User: The target is a ureidoglycolate hydrolase from Bacillota, possibly a single domain of it: MEPTALKKRIIQNINSDNFGKYGTVIEFTPGYREDFEIRVRQNDGGWRLAVFRVPNRTAQLMENHPNTKESFEPLQGTVLLIVAENSYPGQFEAFLLDKPVCLHEGVWHQVLALSVEAQVKIVENLEVRTEFHYFERDIEPIII

The starting binder is a nanobody: EVQLVESGGGLVQAGGSLRLSCVASGITSISYLMAWYRQPPGNERDWVATIYPHRKGYADSVKGRFTVSRDNAKNTLYLQMNSLEPEDTATYYCWDNIRKIWGQGTLVTVSS

Predicted complex (target, then binder):
Amino acid sequence: MEPTALKKRIIQNINSDNFGKYGTVIEFTPGYREDFEIRVRQNDGGWRLAVFRVPNRTAQLMENHPNTKESFEPLQGTVLLIVAENSYPGQFEAFLLDKPVCLHEGVWHQVLALSVEAQVKIVENLEVRTEFHYFERDIEPIII
Amino acid sequence: EVQLVESGGGLVQAGGSLRLSCVASGITSISYLMAWYRQPPGNERDWVATIYPHRKGYADSVKGRFTVSRDNAKNTLYLQMNSLEPEDTATYYCWDNIRKIWGQGTLVTVSS
Repeated sequence: MEPTALKKRIIQNINSDNFGKYGTVIEFTPGYREDFEIRVRQNDGGWRLAVFRVPNRTAQLMENHPNTKESFEPLQGTVLLIVAENSYPGQFEAFLLDKPVCLHEGVWHQVLALSVEAQVKIVENLEVRTEFHYFERDIEPIII
Repeated sequence: EVQLVESGGGLVQAGGSLRLSCVASGITSISYLMAWYRQPPGNERDWVATIYPHRKGYADSVKGRFTVSRDNAKNTLYLQMNSLEPEDTATYYCWDNIRKIWGQGTLVTVSS
């Protein structure tokens, strides 16, 4: 039968309409009138705040954390975020990480550096479970 | 030329422990994405564990018994295997997922 063909993905900018199934965009809800809005919370447990120097230029795998809401904030350079719903790891979408986001628990994800130097800030709980989904072929960004 | 050489395999009784090493040569540092695989006699190569920047993942069959680790100063990947079972008998391979190279393998035999 016909082999599974690699599908190209268009790199999108993050907004509430296209990102909501993957996570919370850390910006004010439209029409919110106060100066302080809690967008994500964790009721118990510890947390950690880290910087990550993104080494990946291609994606060999995605990871998910069944018990963790993991935030990504762009700090330096240009970062590509790949995400997929837990049940459909092969149906991933690609976003330019141009806004801070907090992923829902269990969302498949990977970050790639599109610039020479790329750094993100990460906030997550202290104990993180990790599952891996390996791509049959590495995913790479291209310029046509 | 980059080469991966595994060591530490051998014969051990069930319930015992072994530590495997995978030493890389021909490079200044091992890749940030490394893994262990194993091939039981007469079977295909199965994933065992992956180590990624401060993330580790394990096959269900080895969770809680095996620990992957690395020492970047020594260009060495480790697999600590505890509470070994006869079903763990296999040739164990080191995998560099960035460079796409395999090691030569080291045989682990777990007797009843």

Where do they meet?

Expert: On target strands carrying Phe52, Leu61, Gln110, Phe132, Tyr134 and the acidic Glu63, Glu70 and Glu124, and on loops carrying Pro55, Gln60, His65, Thr130 and Asp138. Numbering is sequential along each chain, not by an antibody scheme. All structures and binding outcomes here are predicted rather than measured.

User: The first trial is K100N, in CDR3, where Lys100 forms a salt bridge with target Asp138. What happens?

Expert: Predicted binding is weaker, and no reliable pose emerges. Neutral asparagine probably loses a useful attraction.

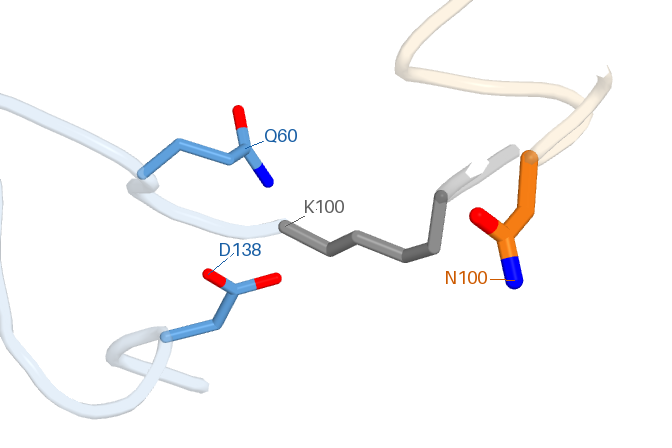
K100N near target Gln60 and Asp138, with the old side chain gray, the new one orange and target residues blue. These views use one predicted model apiece and draw its polar contacts as dashes; the text counts only contacts that most of the models share.

User: And L33N/I98T? Leu33 in CDR1 rests against target Gln60 and Leu61, and Ile98 in CDR3 against Gln60.

Expert: The pair is predicted to destabilize the complex. Asn33 hydrogen-bonds to Gln60, which Thr98 only grazes. Lost packing may outweigh the new bond.

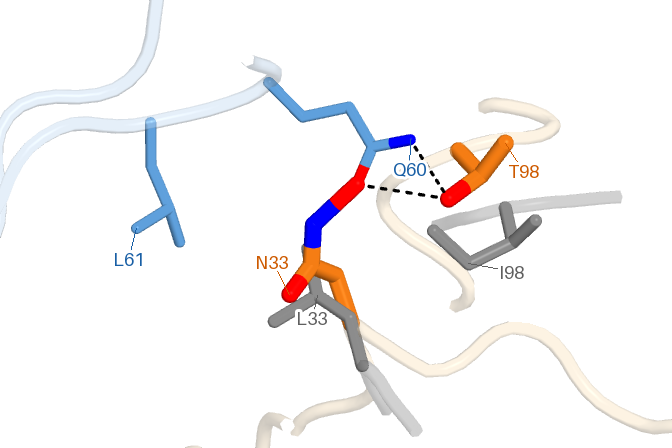
L33N/I98T with target Gln60 and Leu61.

User: What about R55L? Arg55 in CDR2 lies near the target's like-charged Arg48, forms salt bridges with Glu63, Glu70 and Glu124, and hydrogen-bonds to His65.

Expert: Predicted binding is much weaker, with no dependable pose. Leucine offers that acidic cluster neither charge nor hydrogen bonds, a likely cause.

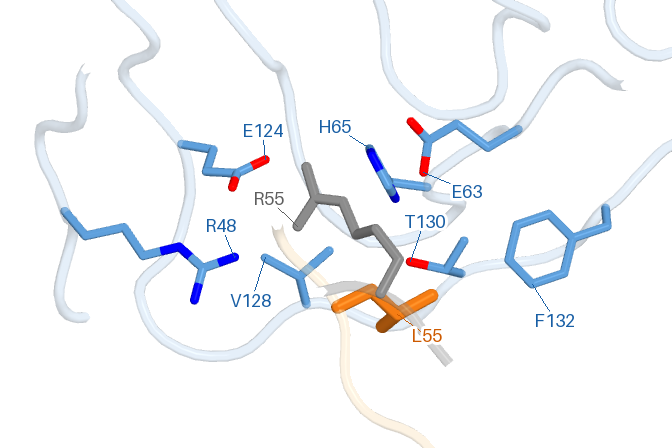
R55L with target Arg48, Glu63, His65 and Glu124.

User: How does I98T do alone, replacing the isoleucine against target Gln60?

Expert: It weakens predicted binding. Thr98 holds no lasting contact, and binder Tyr52 loses its hydrogen bond to target Asn56. Threonine may be too small to cover Gln60.

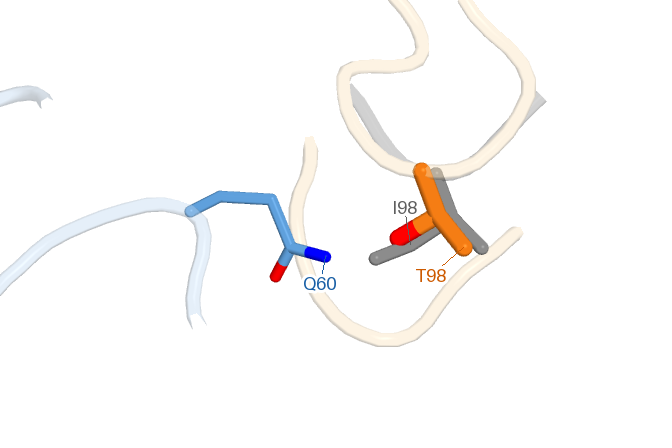
I98T with target Gln60.

User: Next is Y32S/L33Y, in CDR1. Tyr32 lies against target Pro55 and Asn56, and Leu33 against Gln60 and Leu61.

Expert: This is predicted to destabilize the complex greatly, and the pose is uncertain. Removing one ring could cost packing and adding another could cause crowding, but the effects can't be separated.

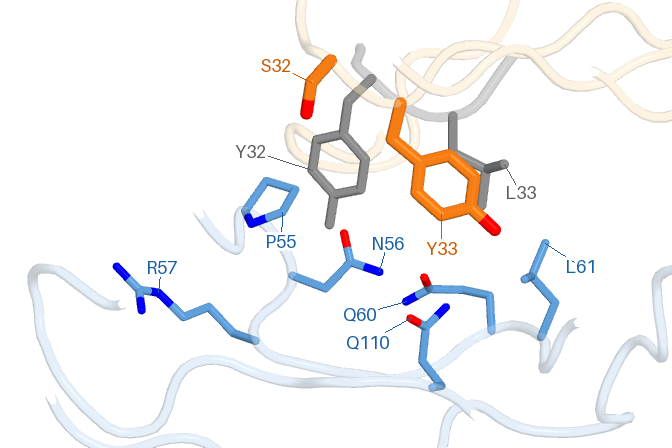
Y32S/L33Y with target Pro55, Asn56, Gln60 and Leu61.

User: And L33M, at that same leucine beside target Gln60 and Leu61?

Expert: Predicted binding is weaker. Methionine is also hydrophobic, and without a trustworthy pose, contacts can't explain the loss.

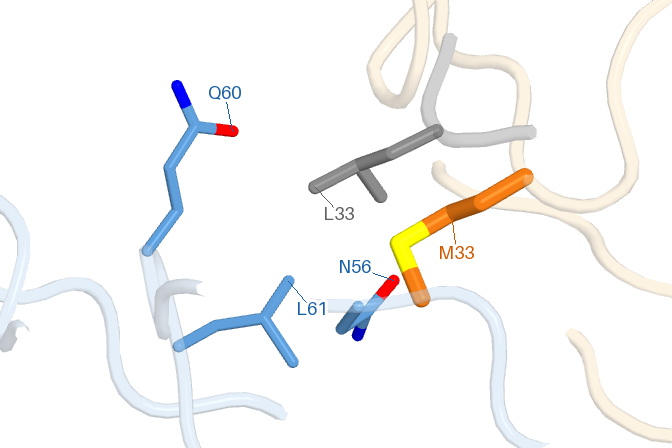
L33M with target Asn56, Gln60 and Leu61.

User: Y32V/R55Y replaces the ring on target Pro55 and the arginine among the target's glutamates. The result?

Expert: Much weaker predicted binding, and no settled pose. Losing the charge plausibly contributes, as with R55L, though valine may also matter.

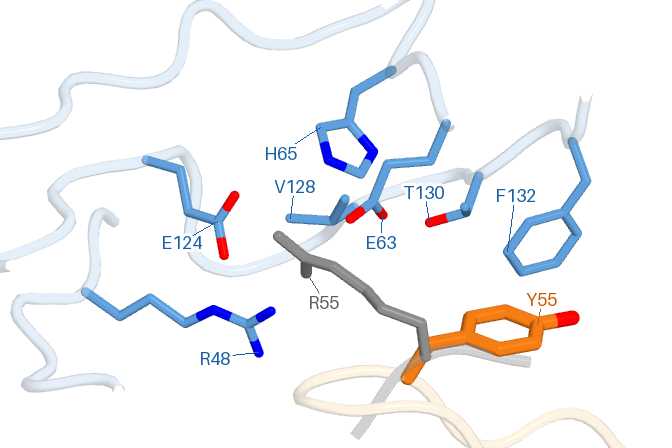
R55Y with target Arg48, Glu63, His65 and Glu124.

User: What of K56M/N97H? Lys56 in CDR2 only brushes target Thr130 and Phe132, while Asn97 in CDR3 lies against Gln60.

Expert: The pair is predicted to stabilize the complex and becomes the running best. Met56 stays peripheral, while His97 packs against target Tyr134. Binder Tyr52 gains contact with target Phe52, and binder Trp47 leaves Phe132. The histidine ring may help, but neither replacement is tested alone.

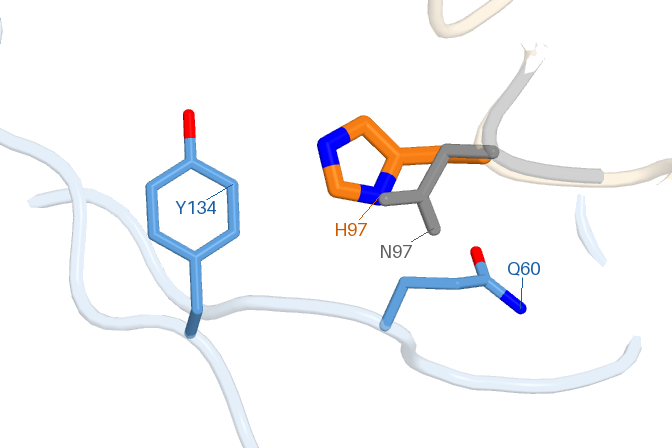
N97H with target Gln60 and Tyr134.

User: On that design, R55K/G57L? Arg55 pairs with the target's glutamates, and Gly57 in CDR2 hardly reaches target Thr130 and Phe132.

Expert: Predicted binding is far weaker, with no reliable pose. Lysine keeps the charge but lacks arginine's broad hydrogen-bonding head; alternatively, leucine may not fit where glycine did.

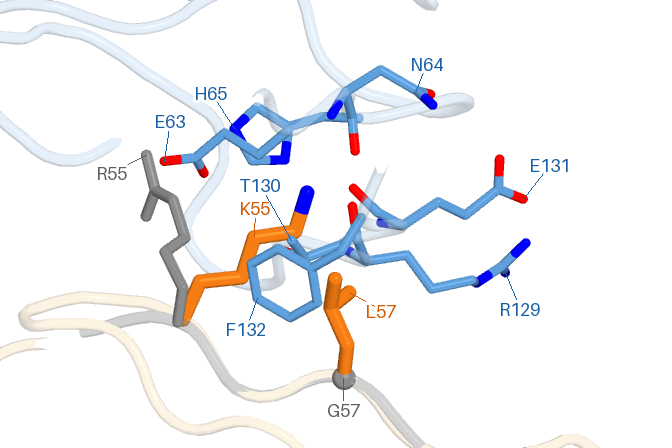
R55K/G57L laid onto the earlier design's pose, with target Glu63, His65, Thr130 and Phe132.

User: How about T50F/P53Y, in CDR2? Thr50 touches target Phe132 and hydrogen-bonds to Tyr134; Pro53 touches target Phe52.

Expert: It is predicted to destabilize the complex. The pose shifts: Tyr53 reaches target Phe52, Pro55 and Asn56, but Phe50 loses the Tyr134 bond, and binder Leu33 leaves Gln60 and Leu61. The added bulk may displace the binder.

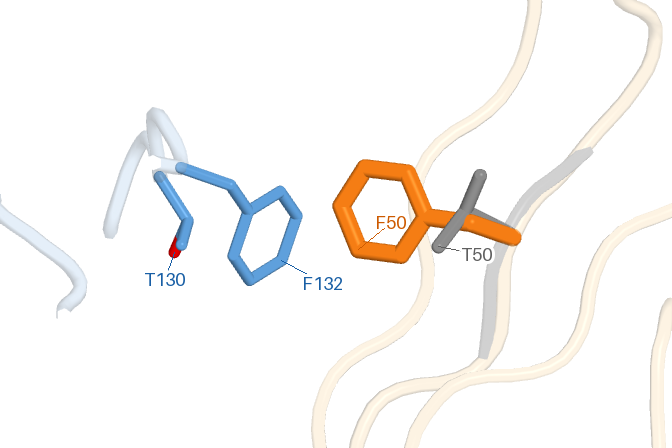
T50F with target Thr130 and Phe132, the old binder laid onto the new pose.

User: And P53F/I98L, where Pro53 meets target Phe52 and Ile98 meets target Gln60?

Expert: Predicted binding is stronger, making this the running best. Phe53 covers target Phe52 and Pro55, and Leu98 stays against Gln60. Binder Tyr32 gains a hydrogen bond to Gln60, though Lys100 loses its salt bridge. Broader nonpolar packing is a plausible reason, but the credit belongs to the pair.

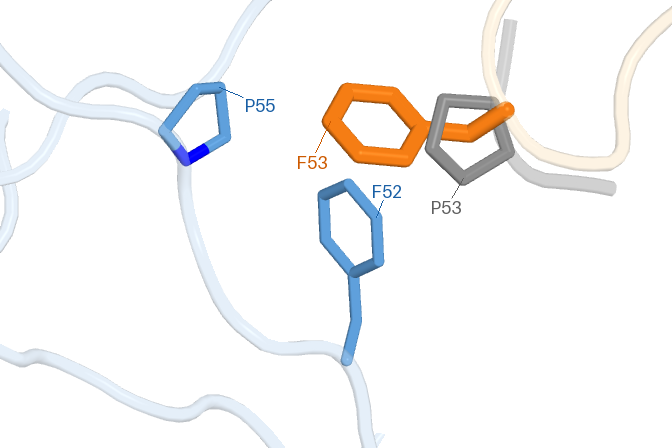
P53F with target Phe52 and Pro55.

User: Next comes Y52H/R55V. Tyr52 in CDR2 packs against target Leu61, Gln110 and Phe132 and hydrogen-bonds to Gln110; Arg55 holds the target's glutamates.

Expert: Here predicted binding is weaker. His52 keeps Leu61 and bonds to Glu63 instead of Gln110, while Val55 touches Glu63, Thr130 and Phe132. That packing probably can't replace the salt bridges.

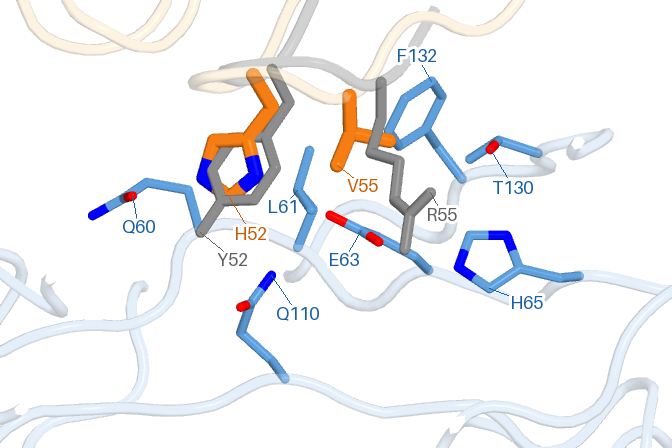
Y52H/R55V with target Leu61, Glu63, Gln110 and Phe132.

User: R55H/M56S changes the same salt-bridging arginine, plus the methionine skimming target Thr130 and Phe132. How does it fare?

Expert: It is predicted to destabilize the complex. His55 hydrogen-bonds to Glu63 but forms no salt bridge, and Ser56 remains marginal. Shorter and mostly neutral, histidine seems a poor match for the acidic cluster.

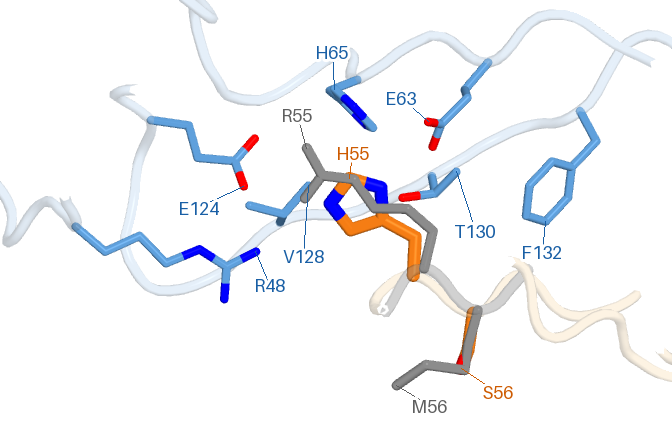
R55H/M56S with target Glu63, His65, Glu124 and Thr130.

User: What about Y52A/L98Y? Tyr52 spans target Leu61, Gln110 and Phe132, and Leu98 touches Gln60.

Expert: The pair gives weaker predicted binding. Ala52 retains only Phe132, and Tyr98 still meets Gln60. Binder Lys100 regains Asp138, but that apparently doesn't offset the lost ring contacts.

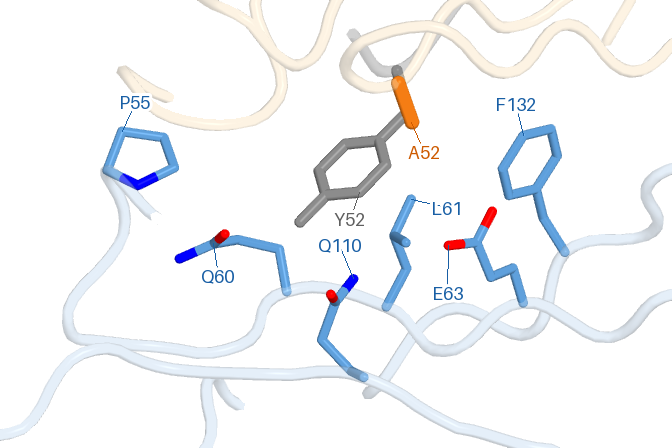
Y52A with target Leu61, Gln110 and Phe132.

User: And L33N by itself, with Leu33 still against target Gln60 and Leu61?

Expert: It is predicted to stabilize the complex and gives a new running best. Asn33 hydrogen-bonds to target Gln60 and Tyr134, and binder Lys100 pairs with Asp138 again, although His97 and Leu98 leave Gln60. The amide probably suits these polar neighbors. Its earlier trial included I98T, unfavorable alone, and used a different background.

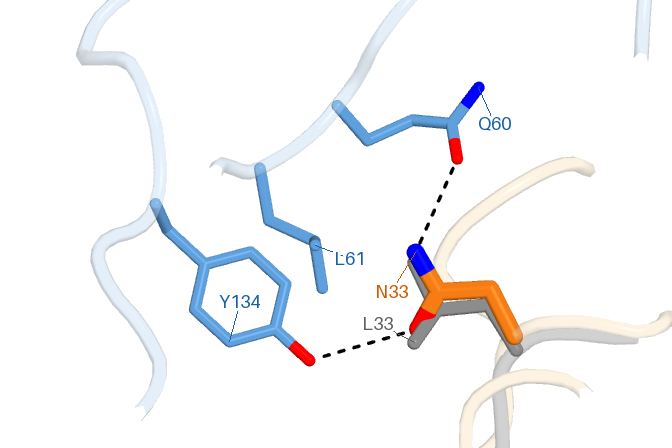
L33N with target Gln60, Leu61 and Tyr134.

User: What does Y52E do? Tyr52 now touches target Leu61, Glu63, Gln110 and Phe132.

Expert: Predicted binding becomes much weaker. Glu52 keeps Leu61 and the Gln110 hydrogen bond, but loses Phe132 and puts negative charge beside Glu63. Repulsion likely compounds the loss of the ring.

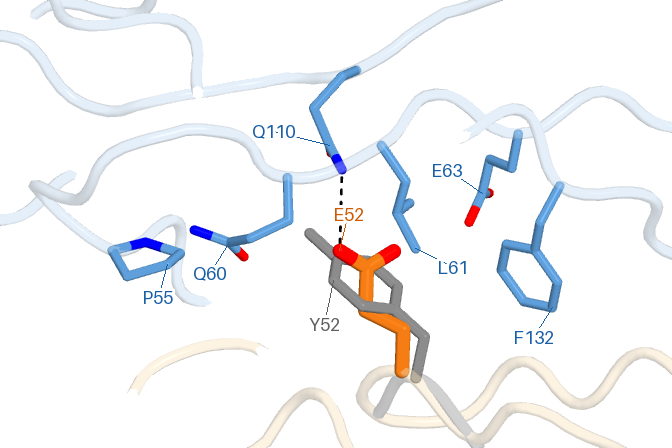
Y52E with target Leu61, Glu63, Gln110 and Phe132.

User: And G57S, at the glycine just brushing target Thr130 and Phe132?

Expert: It is predicted to destabilize the complex. Ser57 bonds to the Thr130 backbone and touches Phe132, but binder Asn33 loses its bond to Tyr134. Even a small side chain here may disturb the fit.

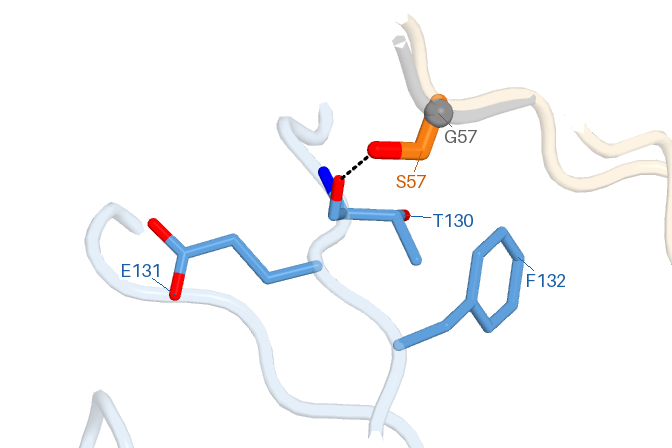
G57S with target Thr130, Glu131 and Phe132.

User: What about H97W? His97 packs against target Tyr134 and now hydrogen-bonds to it.

Expert: Predicted binding is weaker. Trp97 touches Gln60 and Tyr134 without that bond, and binder Tyr32 loses Pro55 and Gln60. The larger ring probably pushes Tyr32 aside.

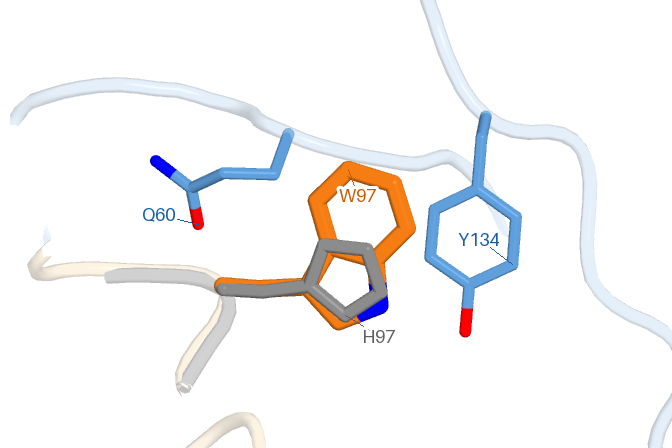
H97W with target Gln60 and Tyr134.

User: Which design is best overall?

Expert: The one carrying L33N/P53F/K56M/N97H/I98L. Its modelled interface is confident, and its predicted binding is far stronger than the start's: EVQLVESGGGLVQAGGSLRLSCVASGITSISYNMAWYRQPPGNERDWVATIYFHRMGYADSVKGRFTVSRDNAKNTLYLQMNSLEPEDTATYYCWDHLRKIWGQGTLVTVSS

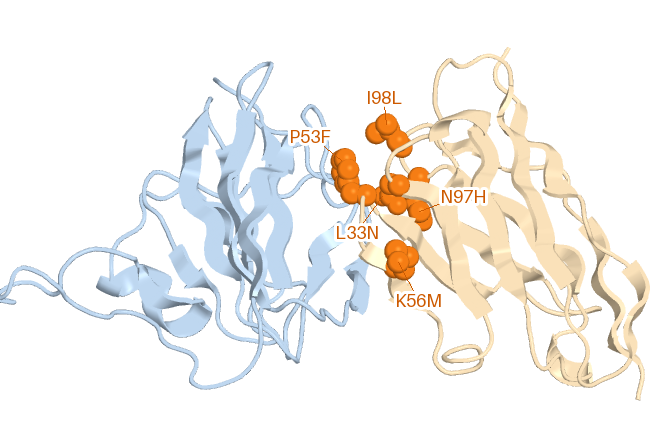
The whole final complex, target pale blue and binder pale orange, with side chains that differ from the start as orange spheres.

User: So what does this target want from a binder?

Expert: The predictions favor arginine at binder position 55, facing the target's Glu63, Glu70 and Glu124, and tyrosine at 52, across Leu61, Gln110 and Phe132. They favor modest hydrogen-bonding side chains, Asn33, Thr50 and His97, around target Tyr134, with Asn33 and Tyr32 also holding Gln60. Binder Phe53 covers target Phe52 and Pro55, and Lys100 complements Asp138, though the support for Phe53 and Thr50 comes from paired replacements.

They disfavor replacing Arg55, placing an acid beside target Glu63, putting threonine at binder position 98 or tryptophan at 97, and giving Gly57 a side chain. A new contact seems to help only when the surrounding network can accommodate it.